# Mutating an antibody Fv against a bacterial cold-shock domain

The target, a bacterial CSD domain-containing protein: MVAGRVKWFSDVKGFGFIIVDGEPEDVFVHFRVIEMAGRKTLVNDQKVELEYERTEKGPFATKVIPLNKEE

The starting Fv: VH: QVQLVQSGAEVKKPGASVKVSCKASGYTFTSKYMHWVRQAPGQGLEWMGRIYPSDGYTKYAPRLQDRVTMTRDTSTSTVYMELSSLRSEDTAVYYCASGNISLDYWGQGTTVTVSS VL: DVVMTQSPLSLPVTLGQPASISCKSSQSDPSEYDSLILNWFQQRPGQSPRRLIYQGSIRAPGVPDRFSGSGSGTDFTLKISRVEAEDVGVYYCLQNYQDLDLFGQGTRLEIK

Numbering runs sequentially along each chain. Antibody residues are marked heavy or light, and the rest are the target's. Every structure and binding effect here is computed, not measured.

The site combines aromatic strand residues (W8, F15, F17, F28, H30, F60), a helical turn carrying F31 and R32, and loops bearing positive charges (K13, R39, K40, K57). At the start, CDR-L1 covers much of the aromatic surface, while light D34, D99 and D101 form salt bridges with the target's K13, R39 and R32, respectively.

## Heavy G99N

Problem: What does heavy G99N, in CDR-H3, do to the starting design?

Solution: Predicted binding is essentially unchanged. Glycine has no steady target contact, and asparagine only grazes R32. Heavy Y33 gains packing on F31, while heavy N100 loses a backbone hydrogen bond to R32. The start remains the running best.

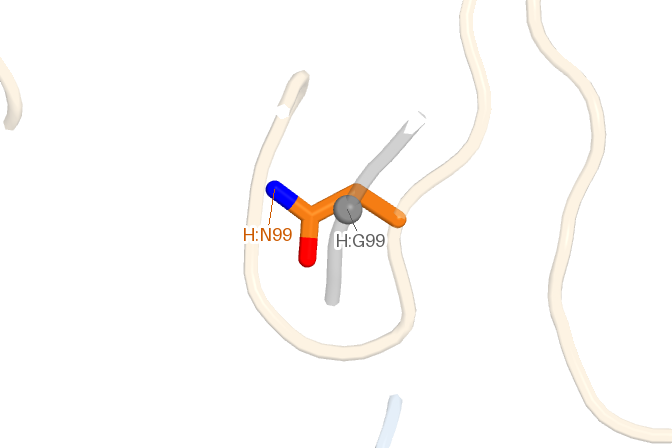
Heavy G99N, with the old residue gray and the new orange; target residues, blue in other close-ups, are too distant to draw. In every panel, a dashed line is a polar contact in that particular model; a bond that most other predictions lack is treated as absent in the text.

## Light L36S

Problem: How does light L36S, in CDR-L1, compare?

Solution: Predicted binding is greatly reduced. Leucine rests against F28 and K57, whereas the serine variant cannot be placed reliably. A small polar group probably cannot replace that hydrophobic cover. Leucine stays.

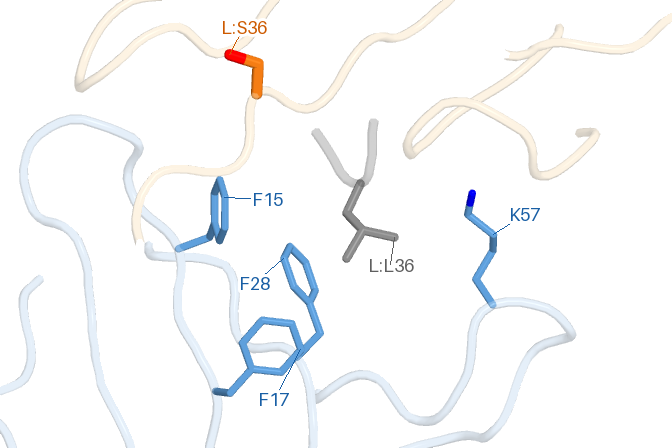
Light L36S laid onto the earlier pose, with target F15, F17, F28 and K57.

## Heavy Y52I

Problem: What follows from heavy Y52I, in CDR-H2?

Solution: Predicted binding is about the same, and the mutation is set aside. Tyrosine packs against K40, while isoleucine merely brushes G38 and K40, suggesting that the ring contributes little.

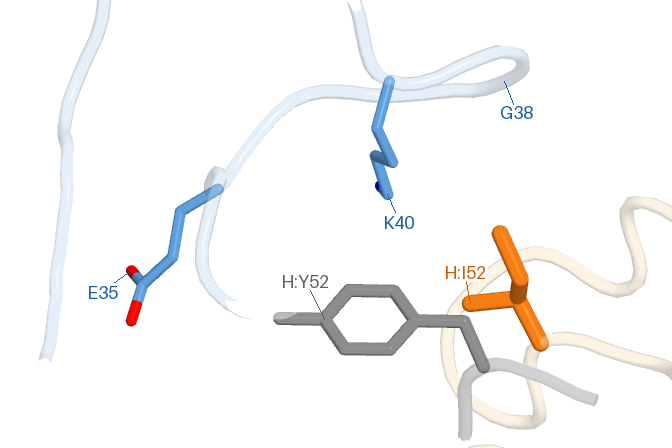
Heavy Y52I beside target E35, G38 and K40.

## Heavy Y33S and light D29L

Problem: What happens when heavy Y33S (CDR-H1) accompanies light D29L (CDR-L1)?

Solution: The pair is predicted to destabilize the complex severely and is dropped. In the running best, heavy Y33 lies against R32 and light D29 makes a backbone hydrogen bond to K13. The variant has no dependable pose, and the two effects cannot be separated.

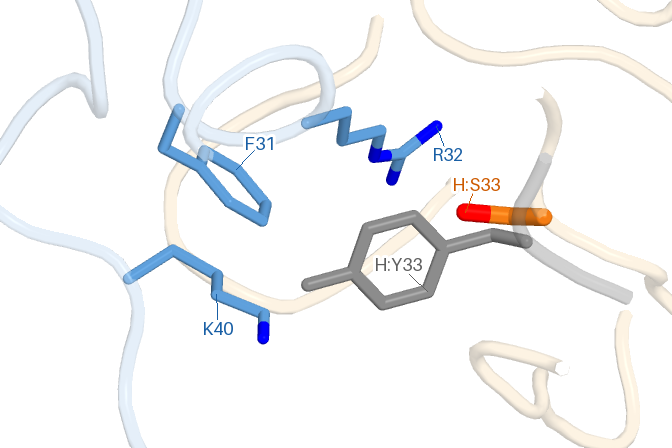
Heavy Y33S with target F31, R32 and K40.

## Heavy Y52K and light D99E

Problem: How does the Fv fare with heavy Y52K (CDR-H2) and light D99E (CDR-L3)?

Solution: Predicted binding is improved, and both mutations enter the running best. Lysine keeps tyrosine's packing on K40 and adds a salt bridge to E35, while the longer light E99 preserves the bridge to R39. Heavy D55 loses its hydrogen bond to the G38 backbone. The new charge pair may explain the gain, but neither mutation is tested alone.

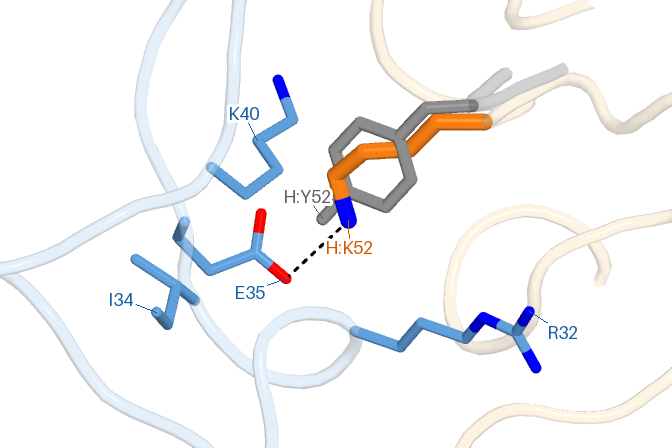
Heavy Y52K among target R32, I34, E35 and K40.

## Heavy Y33E and light D34I

Problem: What is the effect of heavy Y33E (CDR-H1) with light D34I (CDR-L1)?

Solution: Predicted binding is sharply reduced, so neither is kept. Glutamate retains tyrosine's packing on R32 and adds a salt bridge there. Isoleucine, however, gives up the bridge to K13 without finding another partner, and light D29 loses its backbone hydrogen bond to that lysine. Either mutation could be responsible.

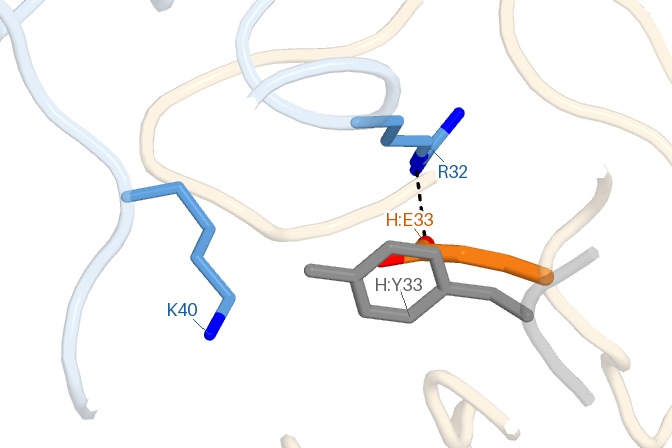
Heavy Y33E near target R32 and K40.

## Light L36R

Problem: What does light L36R do in CDR-L1?

Solution: It is predicted to destabilize the complex strongly and is discarded. Like leucine, arginine lies against F28 and K57, and light S35 gains a hydrogen bond to K57. Meanwhile, heavy K52 trades its E35 salt bridge for a hydrogen bond to the M36 backbone and sits near the like-charged K40. That shift, or placing a positive charge beside K57, may be the cost.

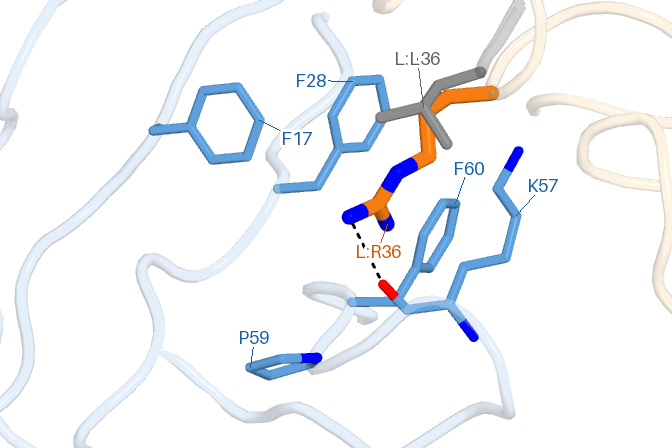
Light L36R with target F17, F28, K57 and F60.

## Heavy N100F and light I58S

Problem: How do heavy N100F (CDR-H3) and light I58S (CDR-L2) act together?

Solution: They greatly reduce predicted binding, and the running best stands. Heavy N100 meets R32 through packing and a backbone hydrogen bond, while light I58 covers T55, E56 and K57. No trustworthy pose emerges for the variant, leaving the cause unresolved.

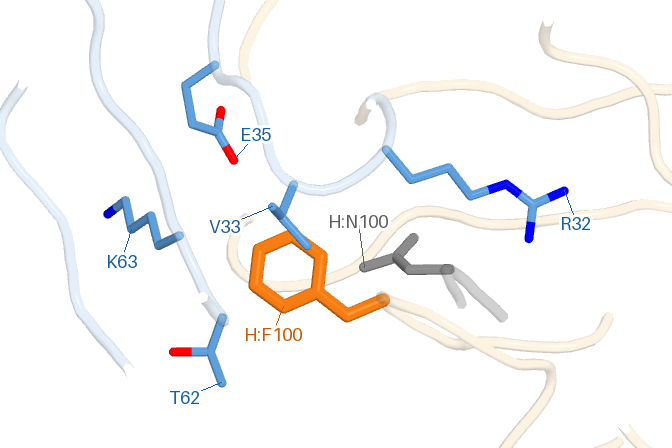
Heavy N100F with target R32, V33, E35, T62 and K63.

## Light D34S

Problem: What comes of light D34S, in CDR-L1?

Solution: Predicted binding hardly moves, and aspartate stays. Serine loses the K13 salt bridge and has no steady contact, but light S31 settles against K13 and F15. The bridge therefore seems replaceable, so its loss alone probably does not explain the result of heavy Y33E with light D34I.

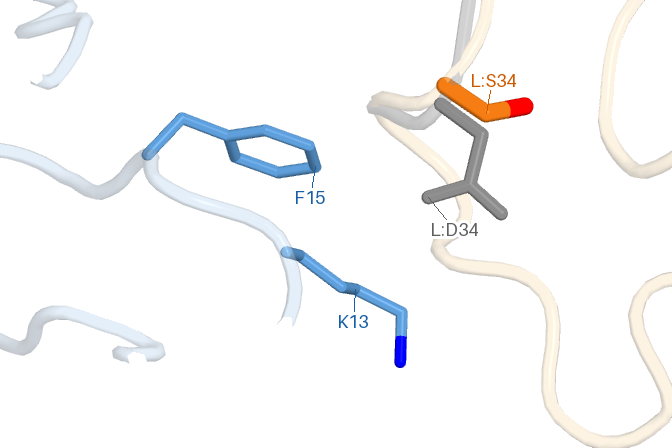
Light D34S beside target K13 and F15.

## Heavy I101V

Problem: Heavy I101V removes one carbon from CDR-H3. What results?

Solution: The mutation is predicted to stabilize the complex and joins the running best. Isoleucine touches H30 and F60, whereas valine keeps only H30, and neighbouring heavy N100 gains packing on V33. The smaller side chain may let the loop sit more comfortably against the helical turn.

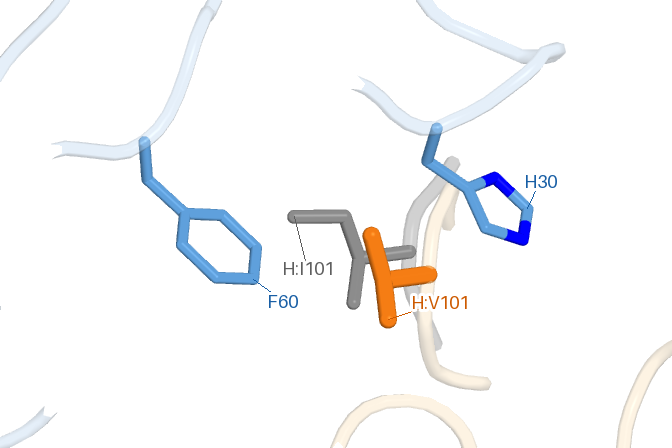
Heavy I101V with target H30 and F60.

## Light N96R

Problem: How does the complex respond to light N96R, in CDR-L3?

Solution: Predicted binding is reduced by a wide margin, and the mutation is dropped. Asparagine sits against R32, but the arginine variant finds no reliable placement. A long, positive side chain plausibly crowds and repels R32.

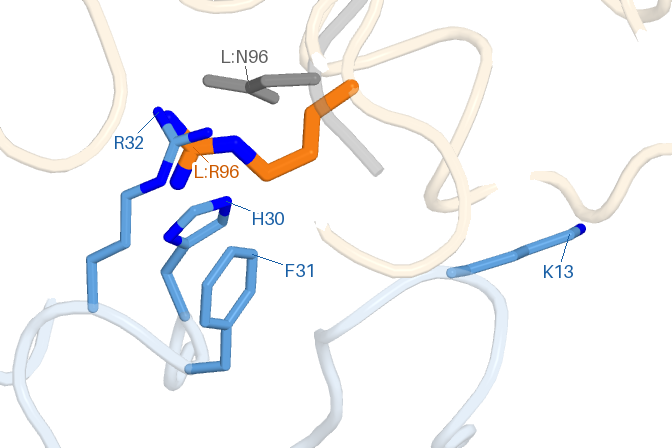
Light N96R laid onto the earlier pose, with target K13, H30, F31 and R32.

## Light L36R in the heavy V101 background

Problem: With heavy V101 in place, what does light L36R do in CDR-L1?

Solution: Predicted binding is again greatly reduced, so leucine remains. Arginine keeps the F28 and K57 packing and hydrogen-bonds to the K57 backbone, and light S35 also bonds to K57. Across the interface, heavy D55 and Y57 lose their hold on target K40. Extra hydrogen bonds apparently do not make up for replacing leucine with a charged residue.

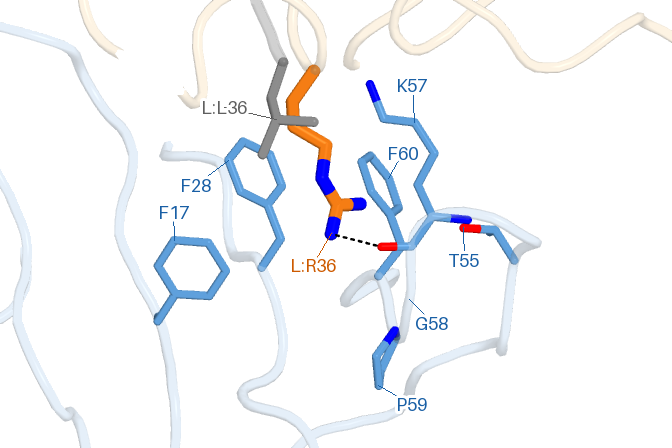
Light L36R amid target F17, F28, T55, K57 and F60.

## Light N96P

Problem: What does light N96P bring to CDR-L3?

Solution: Predicted binding is improved, making this variant the running best. Proline packs against R32 as asparagine does. Heavy R50 shifts from F31 to R32, heavy N100 loses its R32 packing, and heavy K59 no longer sits near the like-charged R39. Light Q27 gains a hydrogen bond to K13, and light S31 meets F15. Proline may fix the loop in a suitable shape.

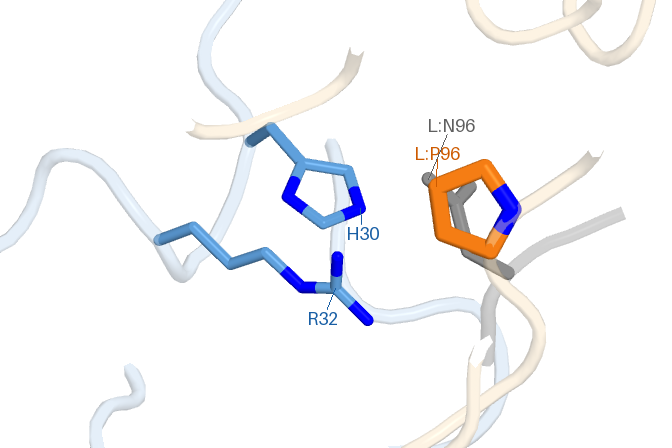
Light N96P next to target H30 and R32.

## Heavy N100Y

Problem: How does heavy N100Y, in CDR-H3, compare with the running best?

Solution: Predicted binding is roughly unchanged, and asparagine stays. Tyrosine preserves the backbone hydrogen bond to R32 and the V33 packing, adding a bond to the T62 backbone. Lost CDR-H2 contacts with G38 and K40 may offset this. Since a ring fits here, light I58S becomes the likelier culprit in its pairing with heavy N100F, though that is unproven.

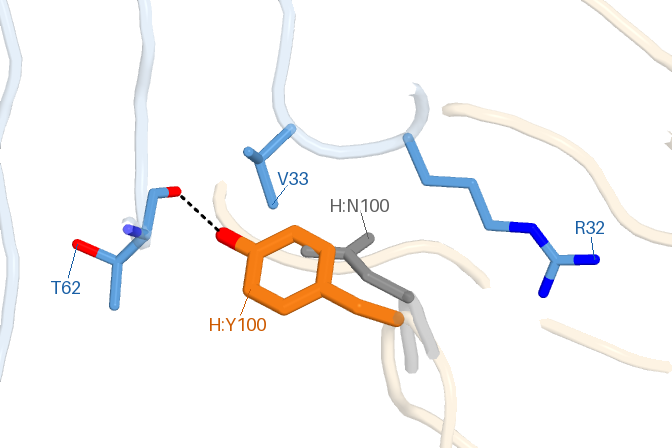
Heavy N100Y with target R32, V33 and T62.

## Light L100K

Problem: What is the consequence of light L100K, in CDR-L3?

Solution: Predicted binding stays level, and the mutation is not carried forward. Leucine's backbone hydrogen bond to R32 disappears, and lysine finds no lasting partner. Heavy R50 regains F31 and heavy N100 regains R32 packing, perhaps balancing lost CDR-L1 contacts with F15 and F28.

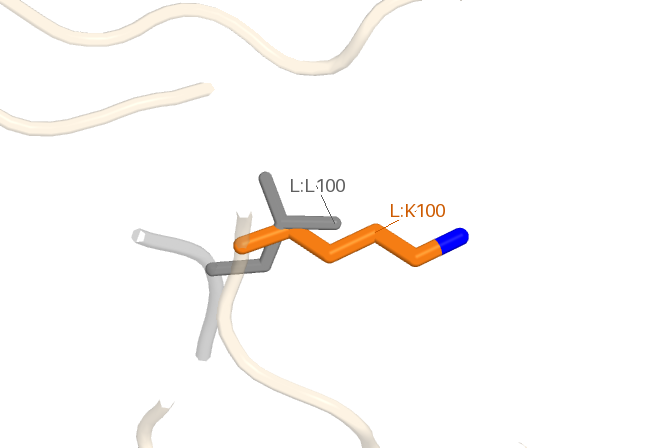
Light L100K, with no target residue near enough to draw.

## Light Q55E

Problem: Light Q55E turns an amide in CDR-L2 into an acid. What follows?

Solution: Predicted binding is reduced, so glutamine is retained. Both residues hydrogen-bond to T55 and pack against T55 and F60, so their contacts do not explain the difference, although heavy Y57 loses G38. A charge may be costly to shield from water beside F60.

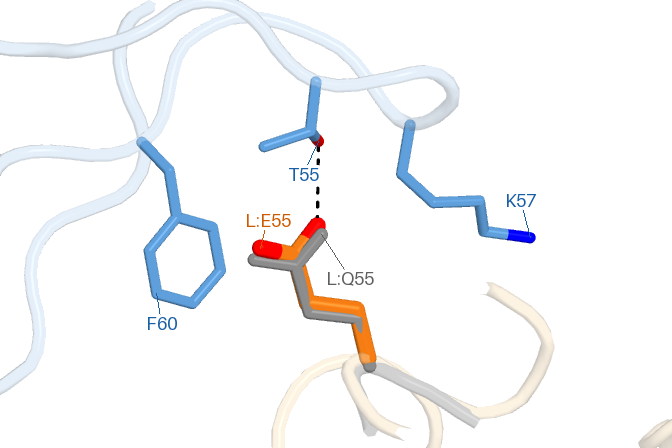
Light Q55E with target T55, K57 and F60.

## Heavy N100T and light D101E

Problem: What do heavy N100T (CDR-H3) and light D101E (CDR-L3) do in combination?

Solution: They are predicted to destabilize the complex greatly, and neither is adopted. Threonine keeps the backbone hydrogen bond to R32 but loses V33, while glutamate maintains the R32 salt bridge. Heavy R50 moves from R32 to F31, and light-chain packing on F15 and T55 thins. The geometry around R32 may be sensitive, but neither mutation is isolated.

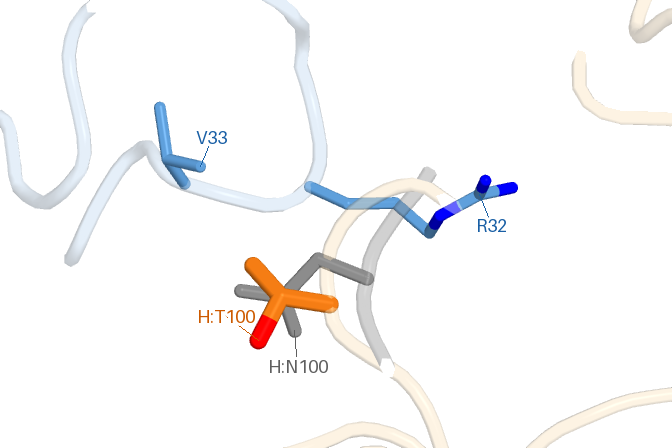
Heavy N100T beside target R32 and V33.

## The final design

The overall best sequence: VH: QVQLVQSGAEVKKPGASVKVSCKASGYTFTSKYMHWVRQAPGQGLEWMGRIKPSDGYTKYAPRLQDRVTMTRDTSTSTVYMELSSLRSEDTAVYYCASGNVSLDYWGQGTTVTVSS VL: DVVMTQSPLSLPVTLGQPASISCKSSQSDPSEYDSLILNWFQQRPGQSPRRLIYQGSIRAPGVPDRFSGSGSGTDFTLKISRVEAEDVGVYYCLQPYQELDLFGQGTRLEIK

It carries heavy Y52K and I101V with light N96P and D99E. Predicted binding is greatly improved over the start, and the interface is modelled with confidence.

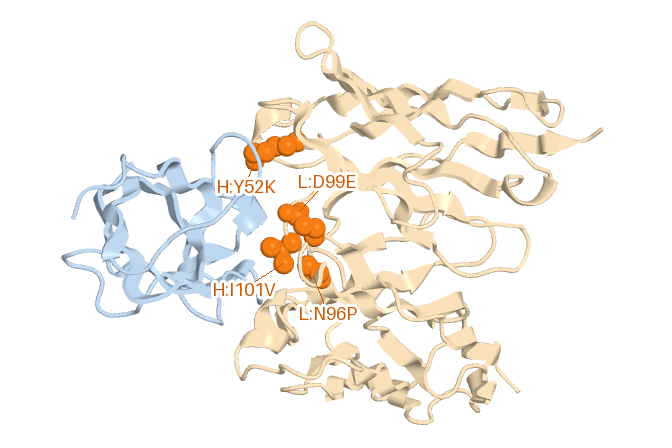
The final complex, with the target pale blue, the Fv pale orange and the mutated side chains as orange spheres.

## What this target wants

The predictions favor hydrophobic cover for the aromatic strands: light Y33 over W8, F15 and F17, and leucine at light 36, rather than serine or arginine, against F28 and K57. Nearby, they prefer neutral light Q55 to glutamate, and valine to isoleucine at heavy 101.

Around R32, the favored arrangement has heavy Y33, a backbone hydrogen bond from heavy N100, acidic light D101 and compact light P96, where arginine is best avoided. Heavy K52 and light E99, favored as a pair, complement the charges of E35 and R39. Added salt bridges or hydrogen bonds do not reliably improve predicted binding, especially when contacts elsewhere give way.